Lactoylglutathione lyase poses a problem of mixed chemistry at this site. Its strands and loops present aromatic and aliphatic side chains among charged and polar groups, so a binder has to cover greasy surface without leaving buried polar atoms short of partners.

The target sequence is: MLSDASVTTMLPVKDMDRARAFYEGCLGLRPSGFRPDGKFIYMVGGSTLALFPKPEGTKADHTAISFRVENIAASIEEMKRAGVKFEDYDFPGLKTVNHVCVLGAEKAAWFKDTEGNYLCLHEDLPEG

The starting design, a 63-residue minibinder, is: GELIVRVTIREDSVTFRLEYEGNVLVATYPFSSPEERARIVRQIERAKNNPEALAQILAKLFI

Computed backbone of the complex, before any changes:
């Protein structure tokens, strides 16, 4: 069955050059190159991320990917310097402070790529 | 202000509507399977009288 299979995450992009500038420049992903069908590949940890051309972009409003990071505050500051805009919320139970929301055993921060895809950073917290 | 959370559960998705001090957030999460739906519905049922717990369920769905 598929428990041992590798997974490729597929993200639609309207403008491949703009998208690559974001994923490579703002997120620091390592490019692996174009596939014959026009997809562009990144190696992300032990997984693969593929950008594929879609003129209308995404219609999804949920998080497409969450990146696990060791220090979310440091990642946020580095990414802000690179031009990333983080989403902020101020509802009881969903409130960000310095862009970070604490959710039980993890911290989270949300942002969008240049193509409208929703992305997340998360940091695992030790059980208290 | 009072947090008001409305949850609408469908066969293939769930929609959360949060209202707080004049601000509204609406988000829809598509289920990937009936098993995922069942798990999420159980979480919502456990939180049904706690608007903040419902908002936290929404947040966790988008990590």
């Amino acid at each position: 069955m598929l428990s041992d299979a590798s997974v490729t995450t597929m993200l639609p992009v309207k403008d491949m050059d703009r998208a690559r500038a974001f994923y490579e420049g703002c997120l620091g992903l390592r490019p692996s190159g174009f596939r014959p069908d026009g997809k562009f590949i990144y190696m992300v940890g032990g997984s693969t991320l593929a950008l594929f051309p879609k003129p209308e972009g995404t219609k999804a409003d949920h998080t497409a990917i969450s990146f696990r990071v060791e220090n979310i505050a440091a990642s946020i500051e580095e990414m802000k310097r690179a031009g990333v805009k983080f989403e902020d919320y101020d509802f009881p139970g969903l409130k960000t402070v310095n862009h970070v929301c604490v959710l039980g055993a993890e911290k989270a921060a949300w942002f969008k790529d240049t193509e409208g895809n929703y992305l997340c950073l998360h940091e695992d917290l030790p059980e208290g | 202000g009072e947090l008001i959370v409305r949850v609408t559960i469908r066969e293939d998705s769930v929609t959360f509507r949060l209202e707080y001090e004049g601000n509204v957030l609406v988000a829809t999460y598509p289920f990937s399977s009936p098993e995922e739906r069942a798990r999420i519905v159980r979480q919502i049922e456990r939180a049904k009288n706690n608007p903040e717990a419902l908002a936290q369920i929404l947040a966790k769905l988008f990590i």

All structures and outcomes here are computed, and none has been checked by experiment. Each design is made from the running best, initially the starting design, and compared with it. Substituted positions always belong to the binder.

## Design 1: position 56

The first substitution is Q to S at position 56, where glutamine in the second helix rests against target G93. It is predicted to be damaging. The variant cannot be placed reliably on the target, so the cause is uncertain, but serine may be too short to reach this loop.

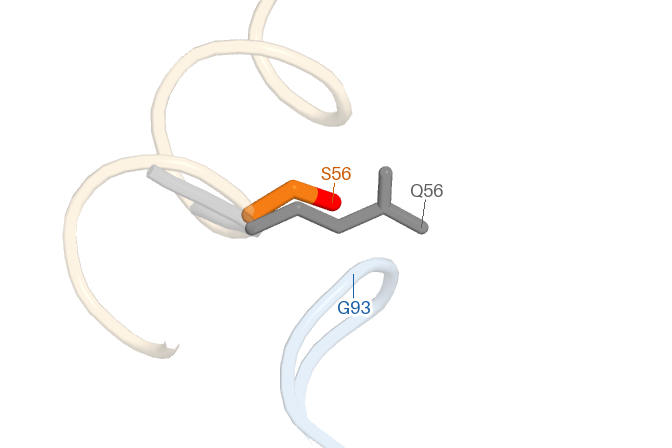
Q to S at position 56 near target G93, with the old side chain gray, the new one orange and the target blue. Throughout, dashed lines are the polar contacts of just the one model drawn; the description keeps to bonds found in a majority of the models.

## Design 2: position 3

L to V at position 3 shortens a loop residue that touches target P92. The result is a poorer predicted binder with no dependable pose. Valine is still nonpolar, so lost reach is a plausible explanation.

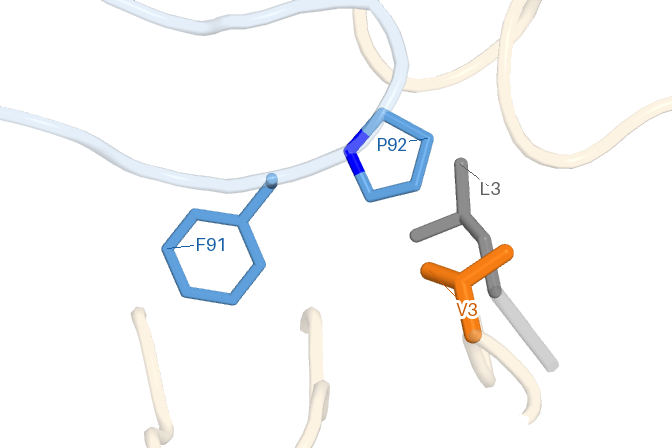
L to V at position 3, with target F91 and P92.

## Design 3: position 55

Binder A55, in the second helix, lies against target G93. Changing A to R at position 55 is predicted to be damaging, and the docking becomes uncertain. Glycine allows a close approach to the target backbone, which may leave little room for arginine.

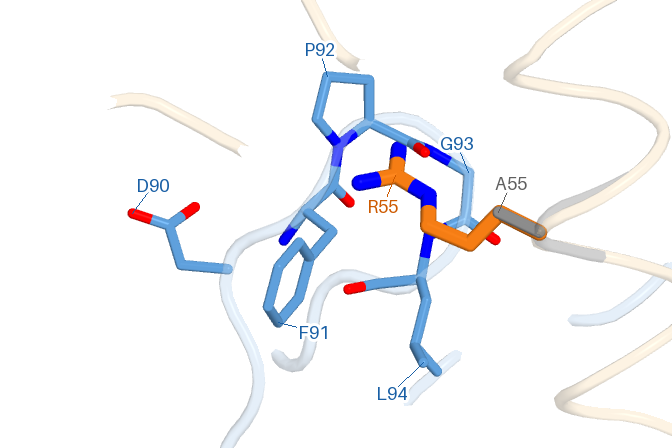
A to R at position 55, overlaid on the earlier design's pose beside target D90 through L94.

## Design 4: positions 25 and 62

This design combines L to S at position 25 with F to H at position 62. In the third strand, binder L25 contacts target Y89 and F91. In the second helix, binder F62 contacts target H62 and T63 and makes backbone hydrogen bonds to target T63 and W110.

The pair gives a poorer predicted binder whose placement is unclear. Both substitutions remove nonpolar surface, and either could be responsible.

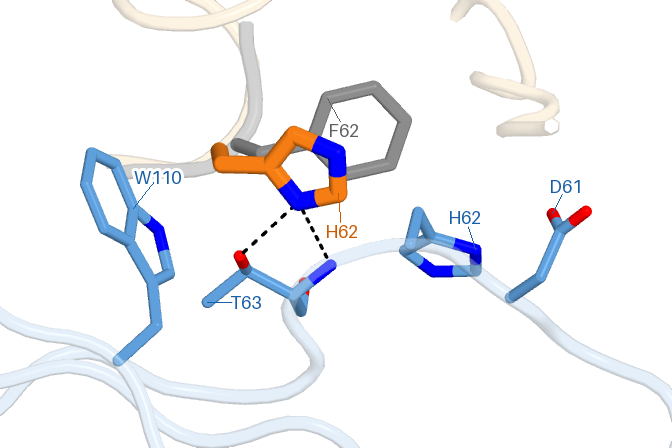
F to H at position 62, with target D61, H62, T63 and W110.

## Design 5: position 27

A to Y at position 27 enlarges a third-strand residue that only grazes target D61. It is predicted to be tolerated, with no real change, and is not kept.

Tyrosine lies against target D61 and H62 and hydrogen bonds to the backbone of target T63. Binder F62 meanwhile trades target H62 for Y89, L94 and W110. These added contacts do not explain the level outcome.

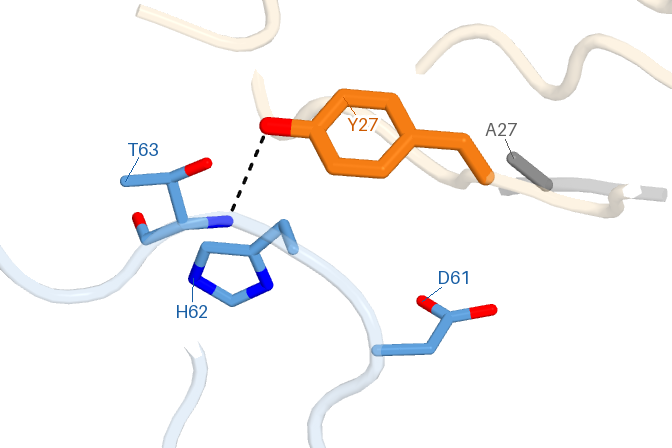
A to Y at position 27, with target D61, H62 and T63.

## Design 6: position 62

F to Y at position 62 adds a hydroxyl to the ring that touches target H62 and T63. Predicted binding is about the same, so phenylalanine stays. Tyrosine stops packing against target T63 but retains the target H62 contact and the backbone hydrogen bonds, which may be why little changes.

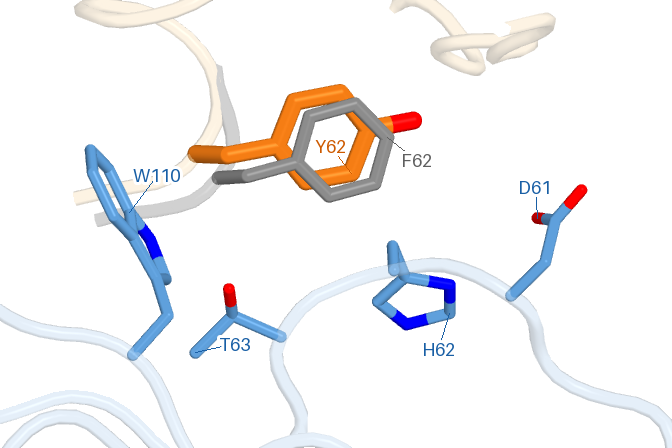
F to Y at position 62, with target D61, H62, T63 and W110.

## Design 7: position 56

Q to N at position 56 trims one methylene from the side chain resting on target G93. This is predicted to be advantageous, and the design becomes the running best.

Asparagine only brushes target G93 and L103, so the contacts offer no clear explanation. Since serine fares worse than glutamine, a compact amide may matter more than small size alone.

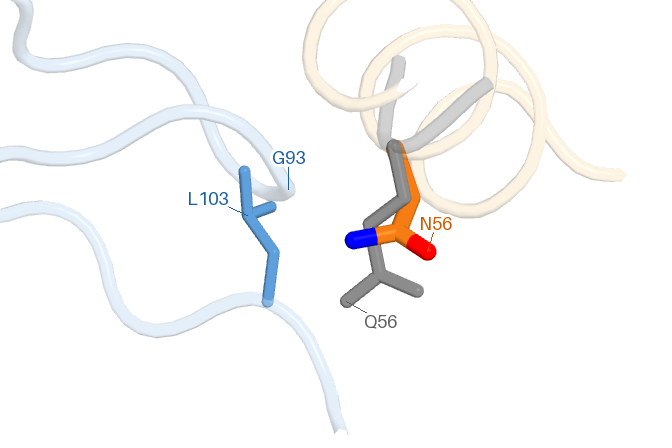
Q to N at position 56, with target G93 and L103.

## Design 8: positions 19 and 25

E to V at position 19 accompanies L to F at position 25. Binder E19, in the second strand, hardly reaches target F91, while binder L25 sits against target Y89 and F91. Together the substitutions are predicted to be severely damaging, and no trustworthy pose emerges. Phenylalanine might crowd the target rings, though its effect cannot be separated from valine's.

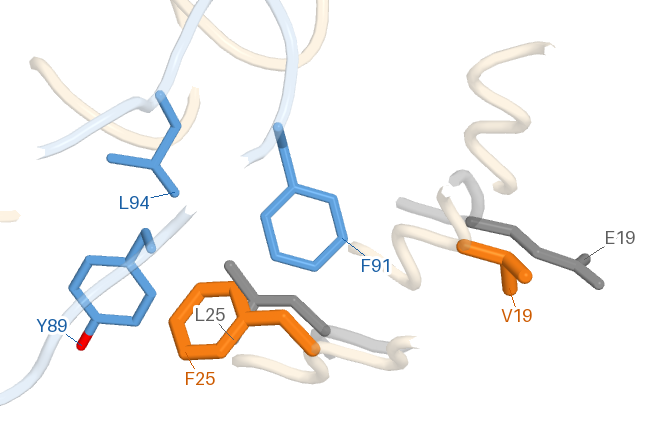
L to F at position 25 and E to V at position 19, with target Y89, F91 and L94.

## Design 9: positions 40 and 56

Here I to V at position 40 joins N to Q at position 56. Binder I40, in the first helix, has no consistent target contact, and binder N56 lightly touches target G93 and L103. This design is a poorer predicted binder.

Valine likewise makes no steady contact, and glutamine settles back against target G93. Undoing design 7 probably accounts for the loss, although valine could contribute.

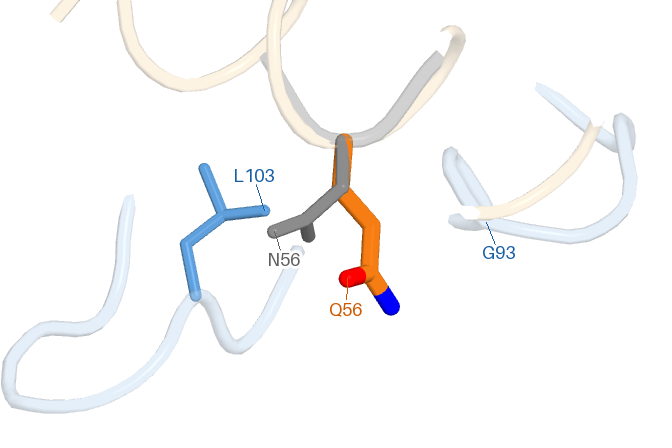
N to Q at position 56, with target G93 and L103.

## Design 10: position 23

N to G at position 23 removes a third-strand side chain that leans on target F91. The substitution is predicted to be highly damaging and leaves the binding geometry unresolved. Glycine may both uncover the target ring and loosen the strand through its flexibility.

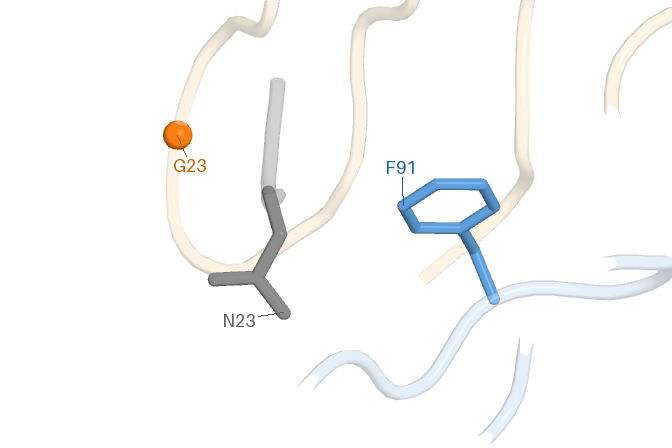
N to G at position 23, with target F91.

## Design 11: positions 20 and 63

The substitutions are Y to L at position 20 and I to V at position 63. Binder Y20, in the second strand, covers target F91 and P92. The terminal binder I63 touches target L103, E106, A108 and H122 and makes a backbone hydrogen bond to target S66.

A far poorer predicted binder results, without a reliable pose. Aromatic rings pack well against proline and other rings, so losing tyrosine could be costly, but this design isolates neither change.

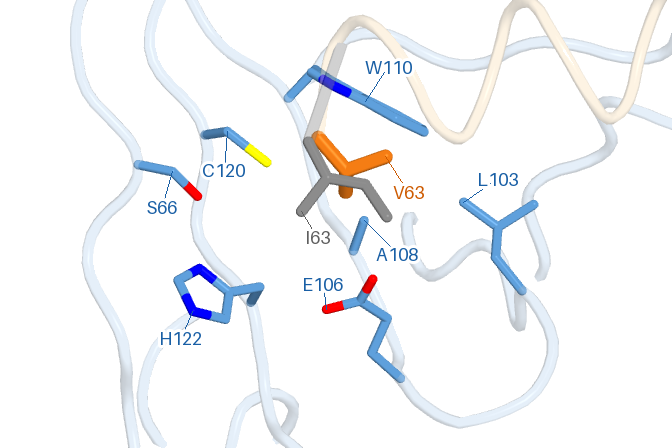
I to V at position 63, overlaid on the earlier design's pose near target S66, L103, E106, A108 and H122.

## Design 12: positions 28 and 63

T to A at position 28 is paired with I to H at position 63. Binder T28, in the third strand, makes a backbone hydrogen bond to target D61, and binder I63 lies on the target strands around A108.

The combination is predicted to be very damaging, and its contacts cannot be assigned with confidence. Alanine may support the strand less well than threonine, or the polar histidine ring may fit poorly.

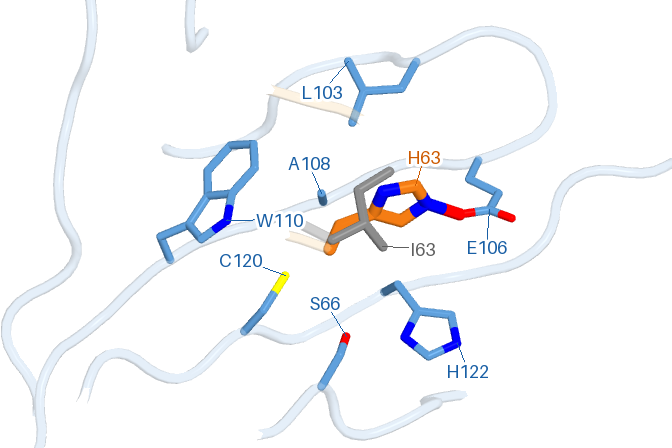
I to H at position 63, with target residues including S66, L103, E106, A108 and H122.

## Design 13: positions 25 and 30

L to K at position 25 and P to Y at position 30 both alter the third strand. The leucine contacts target Y89 and F91, and the proline contacts target H62. Predicted binding is much poorer, with no settled placement. Burying lysine's charge could be expensive, as could exchanging a rigid proline for a bulky ring.

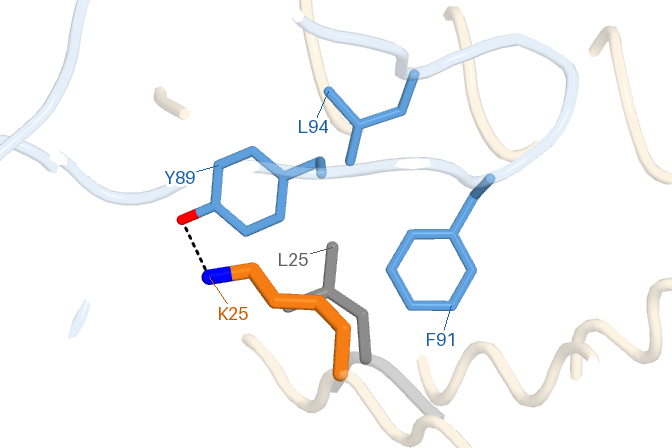
L to K at position 25, with target Y89, F91 and L94.

## Design 14: positions 27 and 63

A to R at position 27 comes with I to V at position 63. The alanine just reaches target D61, while the isoleucine contacts target L103, E106, A108 and H122. The pair is predicted to be strongly advantageous, and both substitutions enter the running best.

Arginine lies against target D61 and Y118, where its positive charge plausibly complements the aspartate. Valine gives up target L103 but keeps the other contacts, including the backbone bond to target S66. Neither earns sole credit, though valine's presence here casts more suspicion on the loss of binder Y20 in design 11.

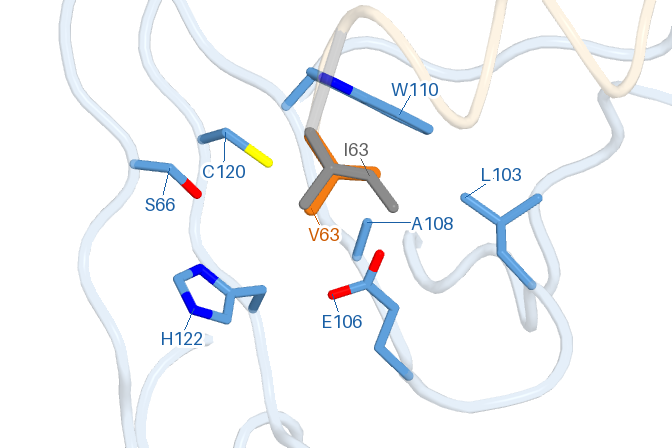
I to V at position 63, with target residues including S66, L103, E106, A108 and H122.

## Design 15: position 27

R to L at position 27 replaces the side chain spanning target D61 and Y118. The change is predicted to be damaging, so arginine stays. Leucine retains only target D61, suggesting that arginine's reach, charge or both are useful.

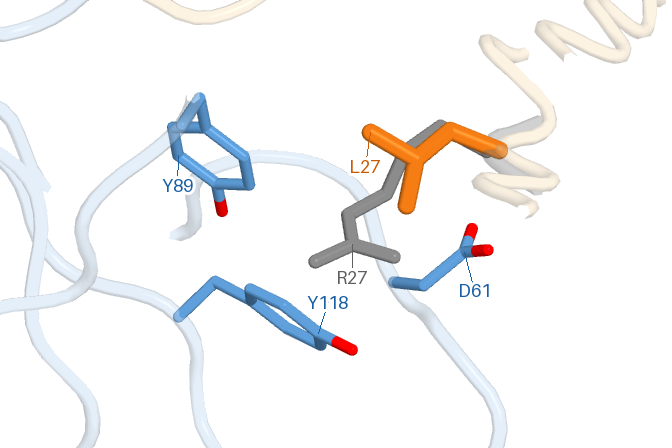
R to L at position 27, with target D61, Y89 and Y118.

## Design 16: position 59

In the running best, binder A59 in the second helix nestles against target L94 and L103. A to S at position 59 makes a much poorer predicted binder that cannot be docked with confidence. A hydroxyl between two leucines would probably shed water without gaining a good hydrogen-bond partner.

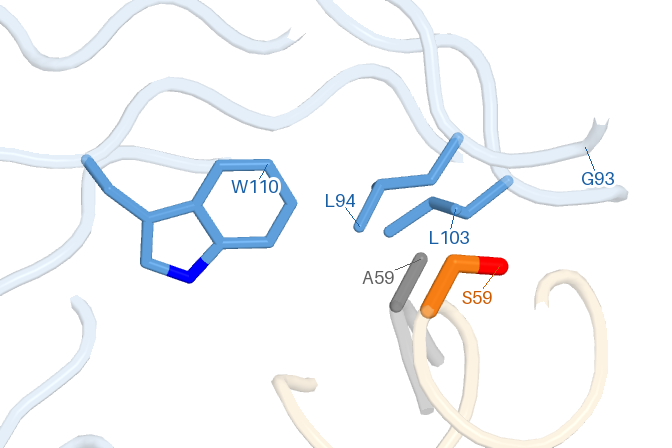
A to S at position 59, with target G93, L94, L103 and W110.

## Design 17: position 19

E to R at position 19 reverses the charge of a residue that skims target F91. It is predicted to be tolerated, with no clear gain, and is not carried forward. Arginine makes no lasting target contact, while binder E52 gains one with target G93. Position 19 seems too peripheral for the sign of its charge to matter much.

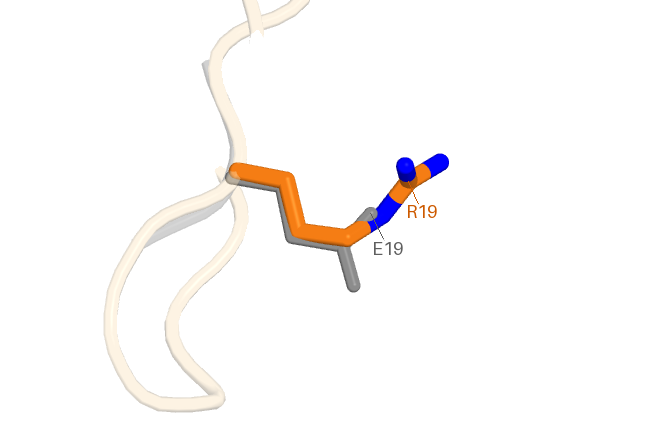
E to R at position 19, with no target residue near enough to draw.

## Design 18: position 62

F to M at position 62 swaps the ring resting on target H62 for a flexible, sulfur-containing chain. This gives a better predicted binder and a new running best.

Methionine packs against target Y89 and W110 and preserves the backbone bonds to target T63 and W110. Binder R27 gains a hydrogen bond to the backbone of target D61, and binder V63 loses target A108. Phenylalanine reaches the same target rings in design 5 without a net benefit, so methionine may simply fit them with less strain.

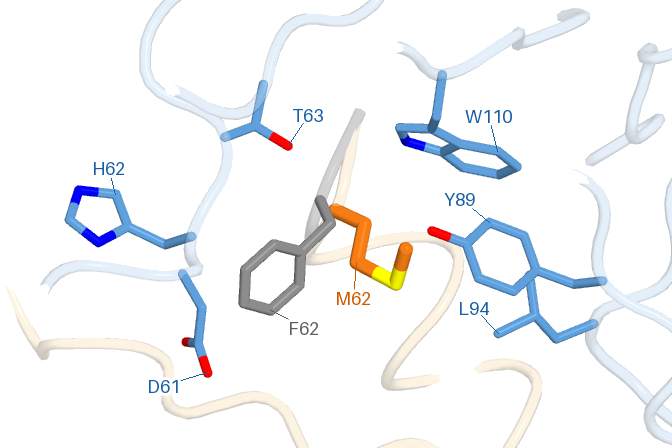
F to M at position 62, with target D61, H62, T63, Y89, L94 and W110.

## What the predictions favor

Design 18 is the best overall, a far better predicted binder than the start, with a confidently modelled interface. It carries A to R at position 27, Q to N at position 56, F to M at position 62 and I to V at position 63.

Its sequence is: GELIVRVTIREDSVTFRLEYEGNVLVRTYPFSSPEERARIVRQIERAKNNPEALANILAKLMV

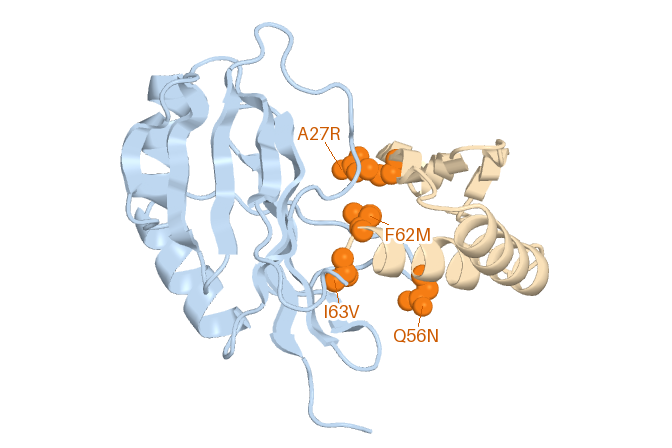
The whole final complex, with the target pale blue, the binder pale orange and side chains that differ from the start as orange spheres.

The predictions favor close coverage of the target loop from Y89 to L94. Binder L3, L18, Y20, N23 and L25 gather around its aromatic rings and proline, mostly with nonpolar surface. Leucine at 3 and asparagine at 23 are supported by single substitutions, whereas the case for an aromatic ring at 20 and leucine at 25 rests on paired changes. Along the binder's second helix, small alanines are favored at 55 and 59, and a short amide at 56, which in the final model hydrogen bonds to the backbone of target G93.

At binder position 27, the preference is for long, positively charged arginine, which in the final model touches target Y118 and hydrogen bonds to target Y89 and the D61 backbone. Flexible, nonpolar methionine suits position 62, and a small aliphatic residue is accommodated at 63. Backbone hydrogen bonds link binder T28 to target D61, binder M62 to target T63 and W110, and binder V63 to target S66.

In the binder, the predictions argue against shortening position 3, glycine at 23, leucine in place of arginine at 27, a bulky charged residue at 55, and serine at 56 or 59. Extra contacts alone do not ensure a better predicted binder.